# Fitting a helical minibinder to a charged face of dephospho-CoA kinase

How does a small protein grip a surface crowded with charges? Charged side chains are comfortable in water, so pairing with them may gain little, and the greasy surface between them is awkward to reach. This site posed that problem, with arginines and carboxylates surrounding an exposed tryptophan and phenylalanine. It belonged to a dephospho-CoA kinase from the TACK group of archaea, and the binder was a helical protein of 64 residues.

Target sequence: MKKLIVCLTGMPGSGKTVVSEVAREMGLKVYSMGDAVRKEVLRRESVLDWRSVRKTMFKLREEEGPRAVAKLVVKEMRGDEWSIAVVEGVRSLDEVEEFKSMGDVIVLAVHSSPRDRYVRMRARGREGDPKSLEELRRRDLDELSLGLGNVIALADYVIVNDSSLEDLRSRARHVIERIVGGLTREDKS

Starting binder: MKNFSEKTKKAFRVQFREEARDIEREAEKILKKAKKGKFNKKKFKLLIEDVKEFVKNYKKVFGQ

Co-folded model of the target and the binder:
């Protein structure tokens, strides 16, 4: 059976983590670009703070270029047994291309309006989160300059997060079932 | 000398913007405490090192 990689993408605060949690509950392997960075930072620097992240990310990009984080995740994935996996936090088409070396790739985007994302971020109160819609807009533009908008616009599937957490979970299960079912229904395509 | 692709330079520009924001936040924390008479010289010295490293890395990516 061919391997399938679901690249999960979306703007910060869109609800991607909820979707990856649903995938995990359904028995799929889930990998995280963010977790790969944190693991590598801890491995290199023994401490996780903004200074150690800055240092590690500079070296990784210097050494490996724009696919640096995706390569860390691919290395982790090759060490595991799986047929269908989800990679959370894919932010560029270059990163999507890296995962194509492992099998078929499906891009799944989670969309939520800037206002809804801002409300969720304010409610969680994480240090470093934007403190105004204007600050969120500036950070969104940084993410878009890395190519995140291209990944979202070219996604094969989209989940809209504009309602309850329960609705988001239900929508995630439905879409993941379609993706998995599409793999086993080649005679329909 | 490093010859980075344009895609890599774009990624570095975003990274430097985030780093500058982190430096700014750290400076704001130090100044807020200083206004209350609680100046932290050790954290200020670390901030100066952050700025020096920023400039060094920026030059490494974009040249002079």
């Amino acid at each position: 059976m061919k391997k399938l990689i679901v690249c999960l993408t979306g703007m910060p605060g869109s609800g991607k983590t909820v979707v990856s949690e649903v995938a995990r509950e359904m028995g799929l392997k889930v990998y995280s670009m963010g977790d790969a960075v944190r693991k590598e930072v801890l491995r290199r620097e023994s401490v996780l703070d903004w200074r150690s992240v800055r240092k590690t990310m500079f070296k990784l990009r210097e050494e490996e270029g724009p696919r640096a984080v995706a390569k860390l995740v691919v290395k982790e994935m090759r060490g595991d047994e799986w047929s269908i996996a989800v990679v959370e936090g894919v932010r560029s088409l270059d990163e999507v291309e890296e995962f194509k070396s492992m099998g078929d790739v499906i891009v799944l985007a989670v969309h939520s309006s800037p206002r809804d994302r801002y409300v969720r971020m304010r409610a969680r109160g994480r240090e470093g989160d934007p403190k105004s819609l204007e600050e969120l807009r500036r950070r969104d533009l940084d993410e878009l300059s890395l190519g995140l908008g291209n990944v979202i616009a070219l996604a094969d599937y989209v989940i809209v997060n504009d309602s309850s957490l329960e609705d988001l979970r239900s929508r995630a299960r439905h879409v993941i079932e379609r993706i998995v079912g599409g793999l086993t229904r080649e005679d329909k395509s | 000398m490093k010859n980075f692709s344009e895609k890599t330079k774009k990624a570095f520009r975003v990274q430097f913007r985030e780093e500058a924001r982190d430096i700014e936040r750290e400076a704001e924390k130090i100044l807020k405490k200083a206004k209350k008479g609680k100046f932290n010289k050790k954290k200020f010295k670390l901030l100066i090192e952050d700025v020096k490293e920023f400039v060094k890395n920026y030059k490494k990516v974009f040249g002079q």

All structures and binding effects here were computed rather than measured, and they may be mistaken.

At the outset, the binder's first helix ran past the target's R61, F58, R54 and W50 and also reached its R139 and D142. The second helix met the target's W50, R51, R54 and F58. Each candidate was made from the best design so far, the incumbent, and compared with it.

## The arginine pair and the proline loop

We begin with R21Y, which raised predicted affinity. The binder's arginine had sat on the first helix, close to the like charges of the target's R138 and R139. Tyrosine rested against R138 instead, and the binder's E26 gained a hydrogen bond to the target's W50. The substitution probably relieved repulsion while offering a flat ring for an arginine to lie against. This candidate became the incumbent.

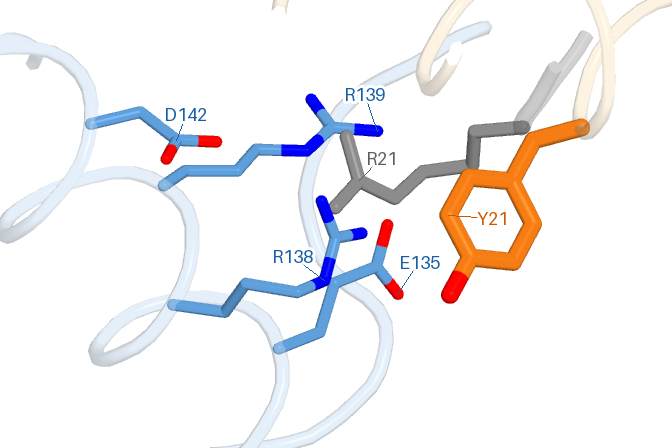
R21Y near the target's E135, R138, R139 and D142, with the old side chain in gray, the new one in orange and target residues in blue. Only one of the repeated predictions is pictured each time, with dashes for its possible hydrogen bonds; the text goes by what most predictions agree on, which may be fewer bonds.

With T8L and F54L together, predicted affinity rose again. On the first helix, the binder's threonine had only grazed the target's P66, whereas leucine lay against R61, G65 and P66. Binder position 54, on the second helix, made no lasting contact with the target as either residue. Better nonpolar coverage of the loop is the natural reading, although the two substitutions were never separated. Both were carried forward.

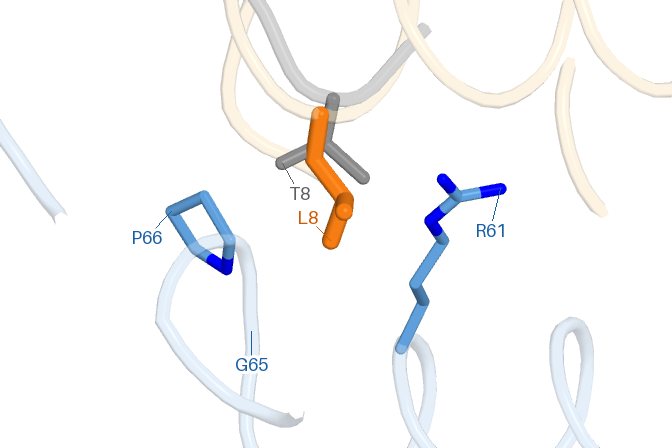
T8L beside the target's R61, G65 and P66.

## Around the target's W50, R54 and R61

The next candidate combined E19D and D22N, and predicted affinity held about level. The shorter acid at binder position 19 still touched the target's R54. Asparagine at 22 stayed against the target's W50 but gave up the aspartate's salt bridge to R54, while the binder's D50 gained one. That arginine seems simply to have changed partners. The incumbent stayed.

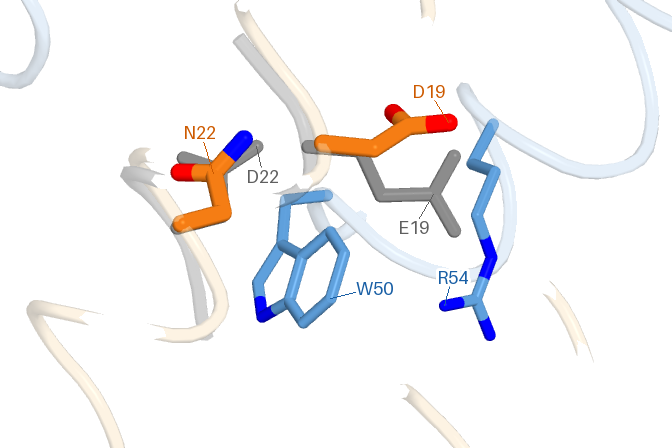
E19D and D22N with the target's W50 and R54.

D22N returned alongside A11I and N57D, and predicted affinity rose. The binder's alanine had touched the target's R61, and the larger isoleucine reached P66 as well. Aspartate at 57 lay against the target's F58, as asparagine had, and the salt bridge to R54 again passed from binder position 22 to D50. Elsewhere, the binder's Y21 gained a hydrogen bond to the target's R138, and its R25 paired with the target's E135. The extra nonpolar contact from isoleucine plausibly helped, but its share was not isolated. All three substitutions entered the incumbent.

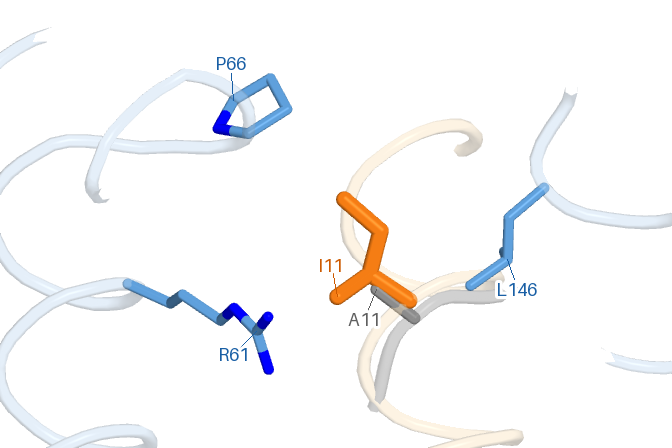
A11I among the target's R61, P66 and L146.

Pairing F4Y with E18R left predicted affinity essentially unchanged. Tyrosine, in the binder's opening loop, kept the ring's contact with the target's E62 and added a hydrogen bond. At binder position 18, glutamate had bridged to the target's R139 while sitting near the like charge of D142. Arginine lost that bridge and faced the like charge of R139 instead. Neither sign of charge looked ideal between such neighbors, and the pair was not kept.

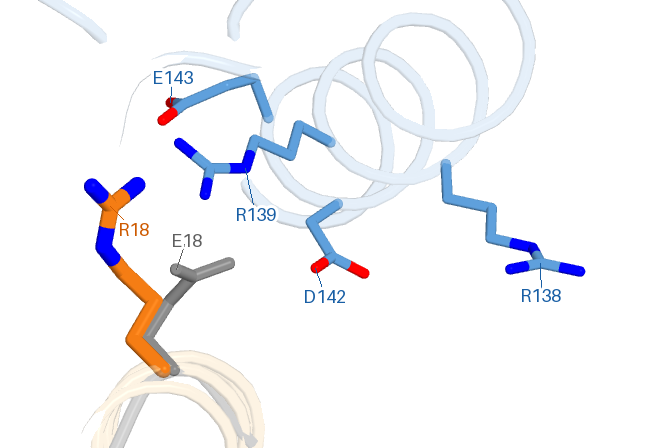
E18R with the target's R138, R139, D142 and E143.

## The target's F58 and its neighbors

F12L alone made no appreciable difference to predicted affinity. Like phenylalanine, leucine on the first helix touched both F58 and R61 of the target. An aromatic ring was apparently dispensable if a sizeable nonpolar side chain still spanned that gap. The incumbent retained F12.

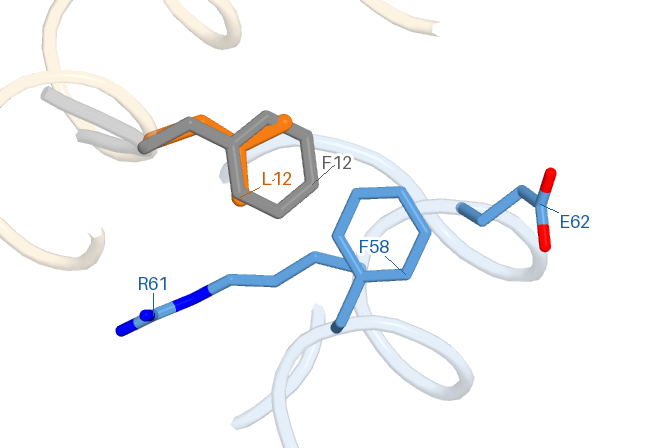
F12L beside the target's F58, R61 and E62.

When F12V was combined with Y21N, predicted affinity fell sharply. Valine still reached the target's F58 but no longer R61. Asparagine lost both the hydrogen bond and the close fit that tyrosine had with the target's R138, and the binder's E26 lost its hydrogen bond to the target's W50. Both smaller side chains withdrew from the surface, so either or both could have been responsible. The candidate was dropped.

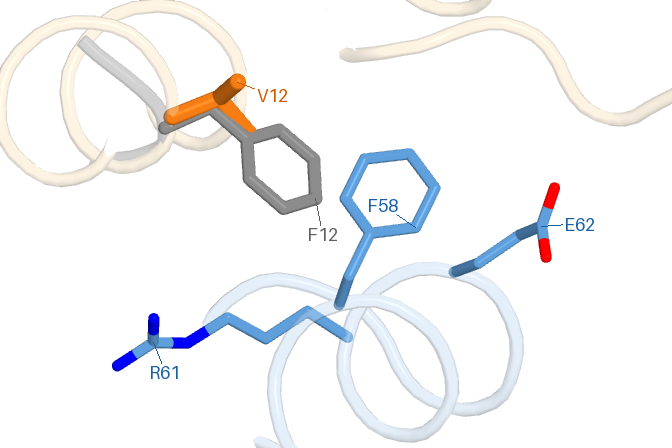
F12V with the target's F58, R61 and E62.

Predicted affinity scarcely moved with Q15E. The binder's glutamine had hydrogen bonded to the target's R61, and glutamate made a salt bridge there instead. Why no gain? Perhaps the stronger attraction only repaid the cost of drawing a charge out of water. Glutamine stayed.

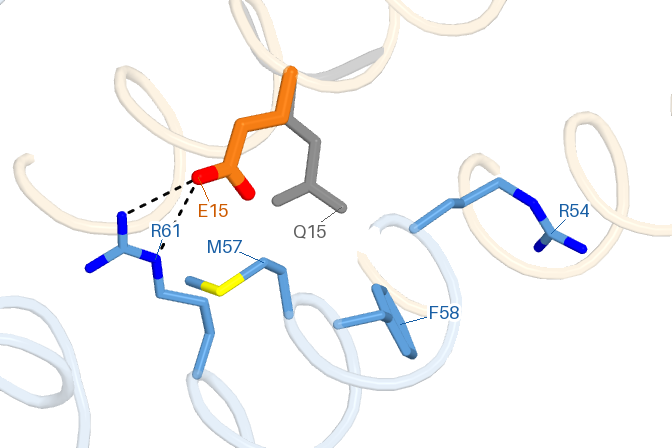
Q15E near the target's R54, M57, F58 and R61.

Q15L with K29H lowered predicted affinity. Leucine could not offer the target's R61 a polar partner. It lay against the target's R54, hydrogen bonding to it through the backbone, and the binder's D50 lost its bridge to that arginine. Histidine at 29 gave up only a marginal brush with the target's E127. Given the tolerance for glutamate, this suggested that binder position 15 preferred a hydrogen bond acceptor, though K29H may have contributed. Neither substitution was kept.

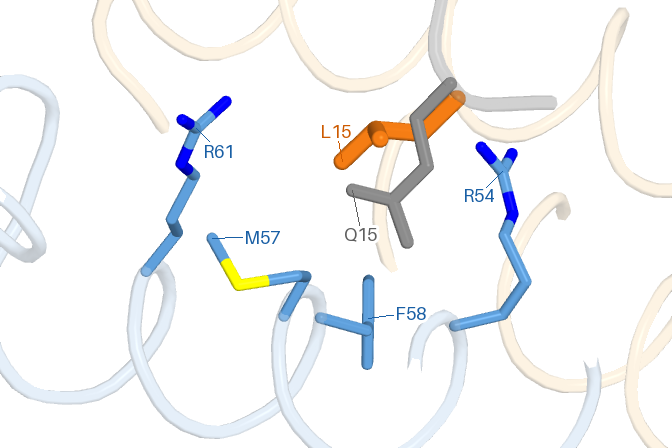
Q15L near the target's R54, M57, F58 and R61.

On its own, F4Y left predicted affinity about where it was. The new hydroxyl again bonded to the target's E62, presumably replacing a similar bond to water, and the incumbent stood. This also implied that E18R had been roughly neutral in the earlier pairing.

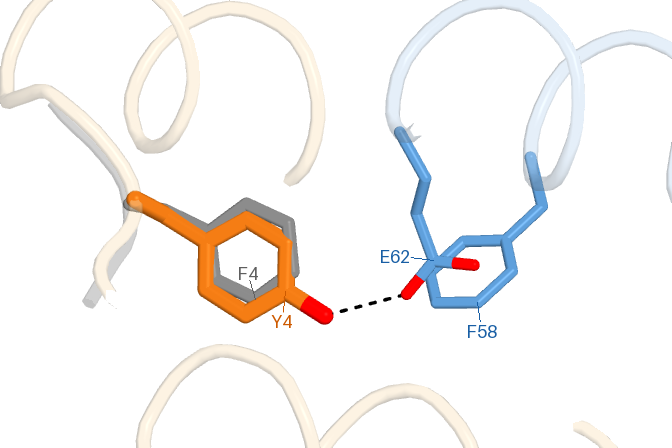
F4Y beside the target's F58 and E62.

A steep fall in predicted affinity followed F12A, F16L and K60Y. The binder's two phenylalanines had both pressed against the target's F58, and neither replacement held a steady contact with the target. On the second helix, tyrosine at 60 still touched F58 but traded lysine's salt bridge with the target's E62 for a hydrogen bond. The binder's Q15 and D50 also lost their links to the target's R61 and R54, respectively. Thinning the nonpolar cluster was the likeliest cause, and the candidate was set aside.

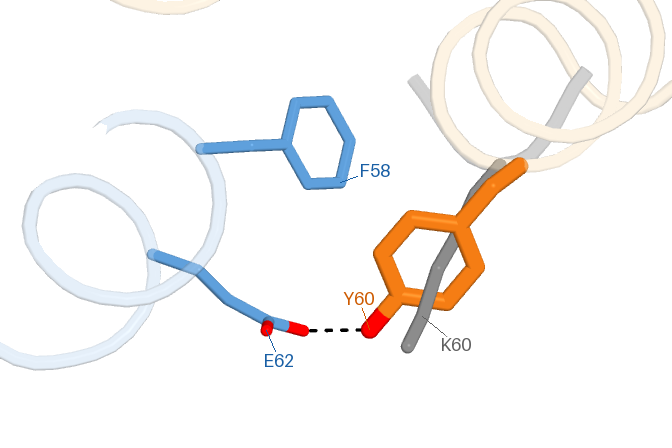
K60Y with the target's F58 and E62.

## The charged flank and the aromatic patches

For E18Q, predicted affinity stayed flat. The neutral glutamine only skimmed the target's D142, shedding both the attraction to R139 and the repulsion from D142. Those changes may have cancelled, which would fit the tolerance for arginine here. The incumbent kept E18.

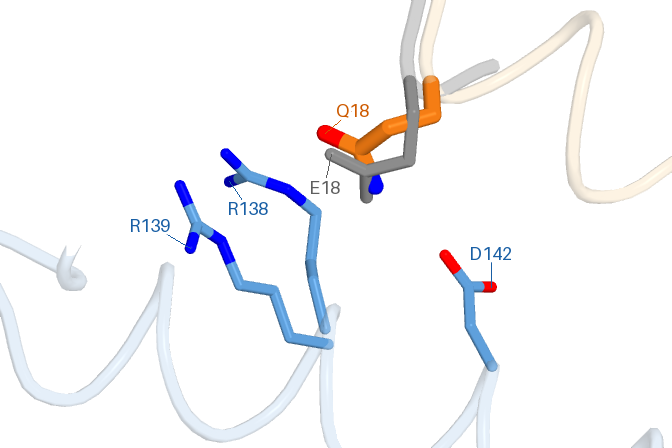
E18Q near the target's R138, R139 and D142.

The combination of F12L, N22F and D57E brought predicted affinity down. Leucine preserved the contacts at binder position 12 and had been harmless alone, so suspicion fell on its companions. Phenylalanine at 22 touched the target's W50, as asparagine had, but the binder's E26 lost its hold on that tryptophan. Glutamate at 57 stayed against the target's F58 and bridged to R54, while the binder's D50 lost its own bridge. The larger side chains may have displaced useful neighbors. None was adopted.

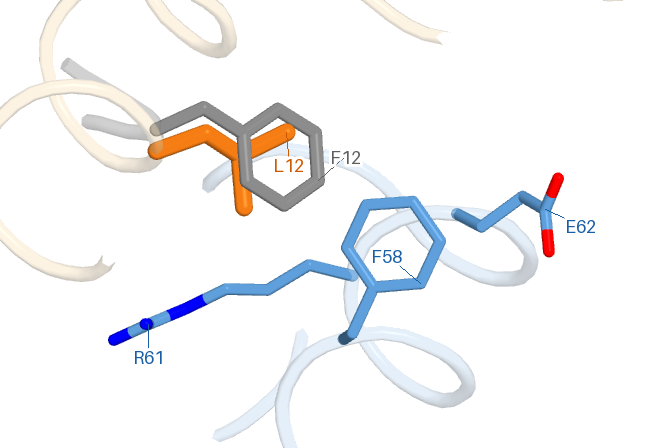
F12L next to the target's F58, R61 and E62.

Predicted affinity fell a long way with E18R, N22Q and V61L. This time arginine formed salt bridges with the target's D142 and E143, which looked attractive. Yet glutamine at 22 sat against the target's W50 while the binder's E26 again lost contact with it. Leucine at binder position 61 lost valine's contact with the target's F58, and the binder's F16 came away too. Since E18R had been tolerated before, disruption around both aromatic residues seemed the better explanation. The incumbent remained.

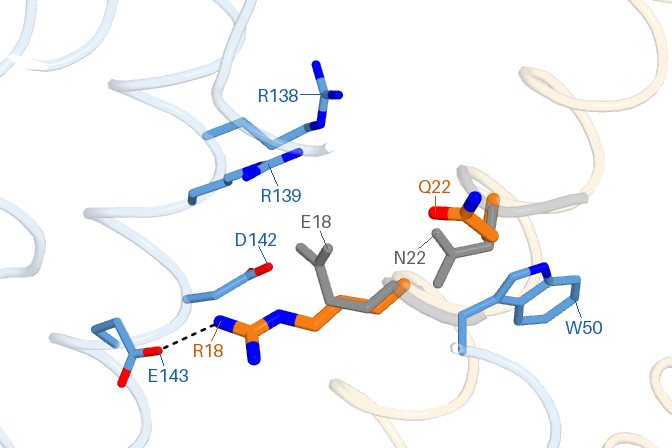
E18R and N22Q with the target's W50, R138, R139, D142 and E143.

K2H together with F12R produced a large fall in predicted affinity. In the binder's opening loop, histidine lost lysine's contact with the target's E62. Arginine at 12 touched the target's F58 and hydrogen bonded to its backbone, but no longer lay against R61, which also lost its bond to the binder's Q15. A positive charge probably suited this spot beside an arginine poorly, although K2H was not tested separately. This candidate was also dropped.

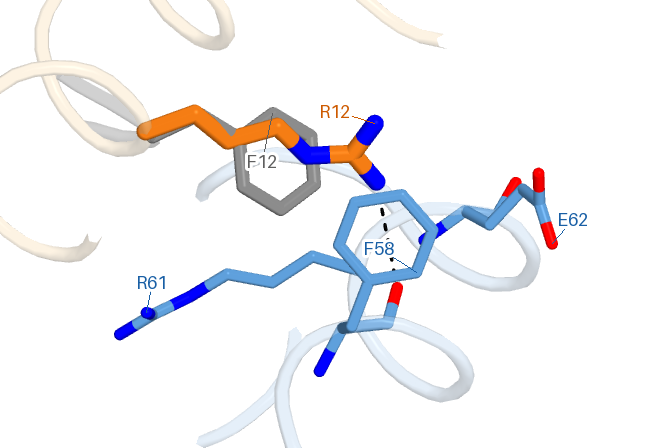
F12R beside the target's F58, R61 and E62.

## The whole interface

The best design overall carried T8L, A11I, R21Y, D22N, F54L and N57D. Its predicted affinity was far above that of the start, and its interface was modelled with confidence.

Final binder: MKNFSEKLKKIFRVQFREEAYNIEREAEKILKKAKKGKFNKKKFKLLIEDVKELVKDYKKVFGQ

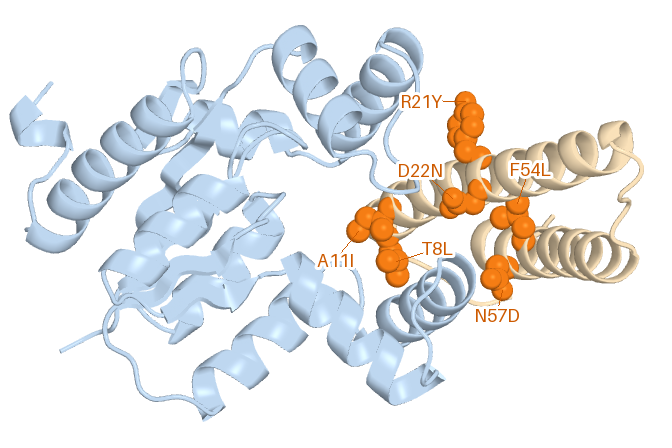
The final complex, with the target in pale blue, the binder in pale orange and side chains that differ from the start as orange spheres.

So what did this target want? The predictions favored nonpolar coverage of its R61, P66 and F58. The binder's L8 and I11 covered the first two, while F12, F16 and V61 gathered around F58. At binder position 12, phenylalanine or leucine served, whereas candidates with smaller or charged residues there fared much worse, always with other substitutions present. Facing the target's R138, tyrosine was favored over arginine at position 21, the only gain traced to a single substitution.

Among polar contacts, the predictions favored glutamine or glutamate at binder position 15 for the target's R61. They also favored a compact residue at 22, with E26 bonded to the target's W50, and the best design had acids at 50 and 53 facing the target's R54. Binder positions 4 and 18 tolerated the changes tried without any gain. The predictions argued against crowding the target's W50, uncovering its F58, or counting on an extra salt bridge or hydrogen bond to make up for lost packing.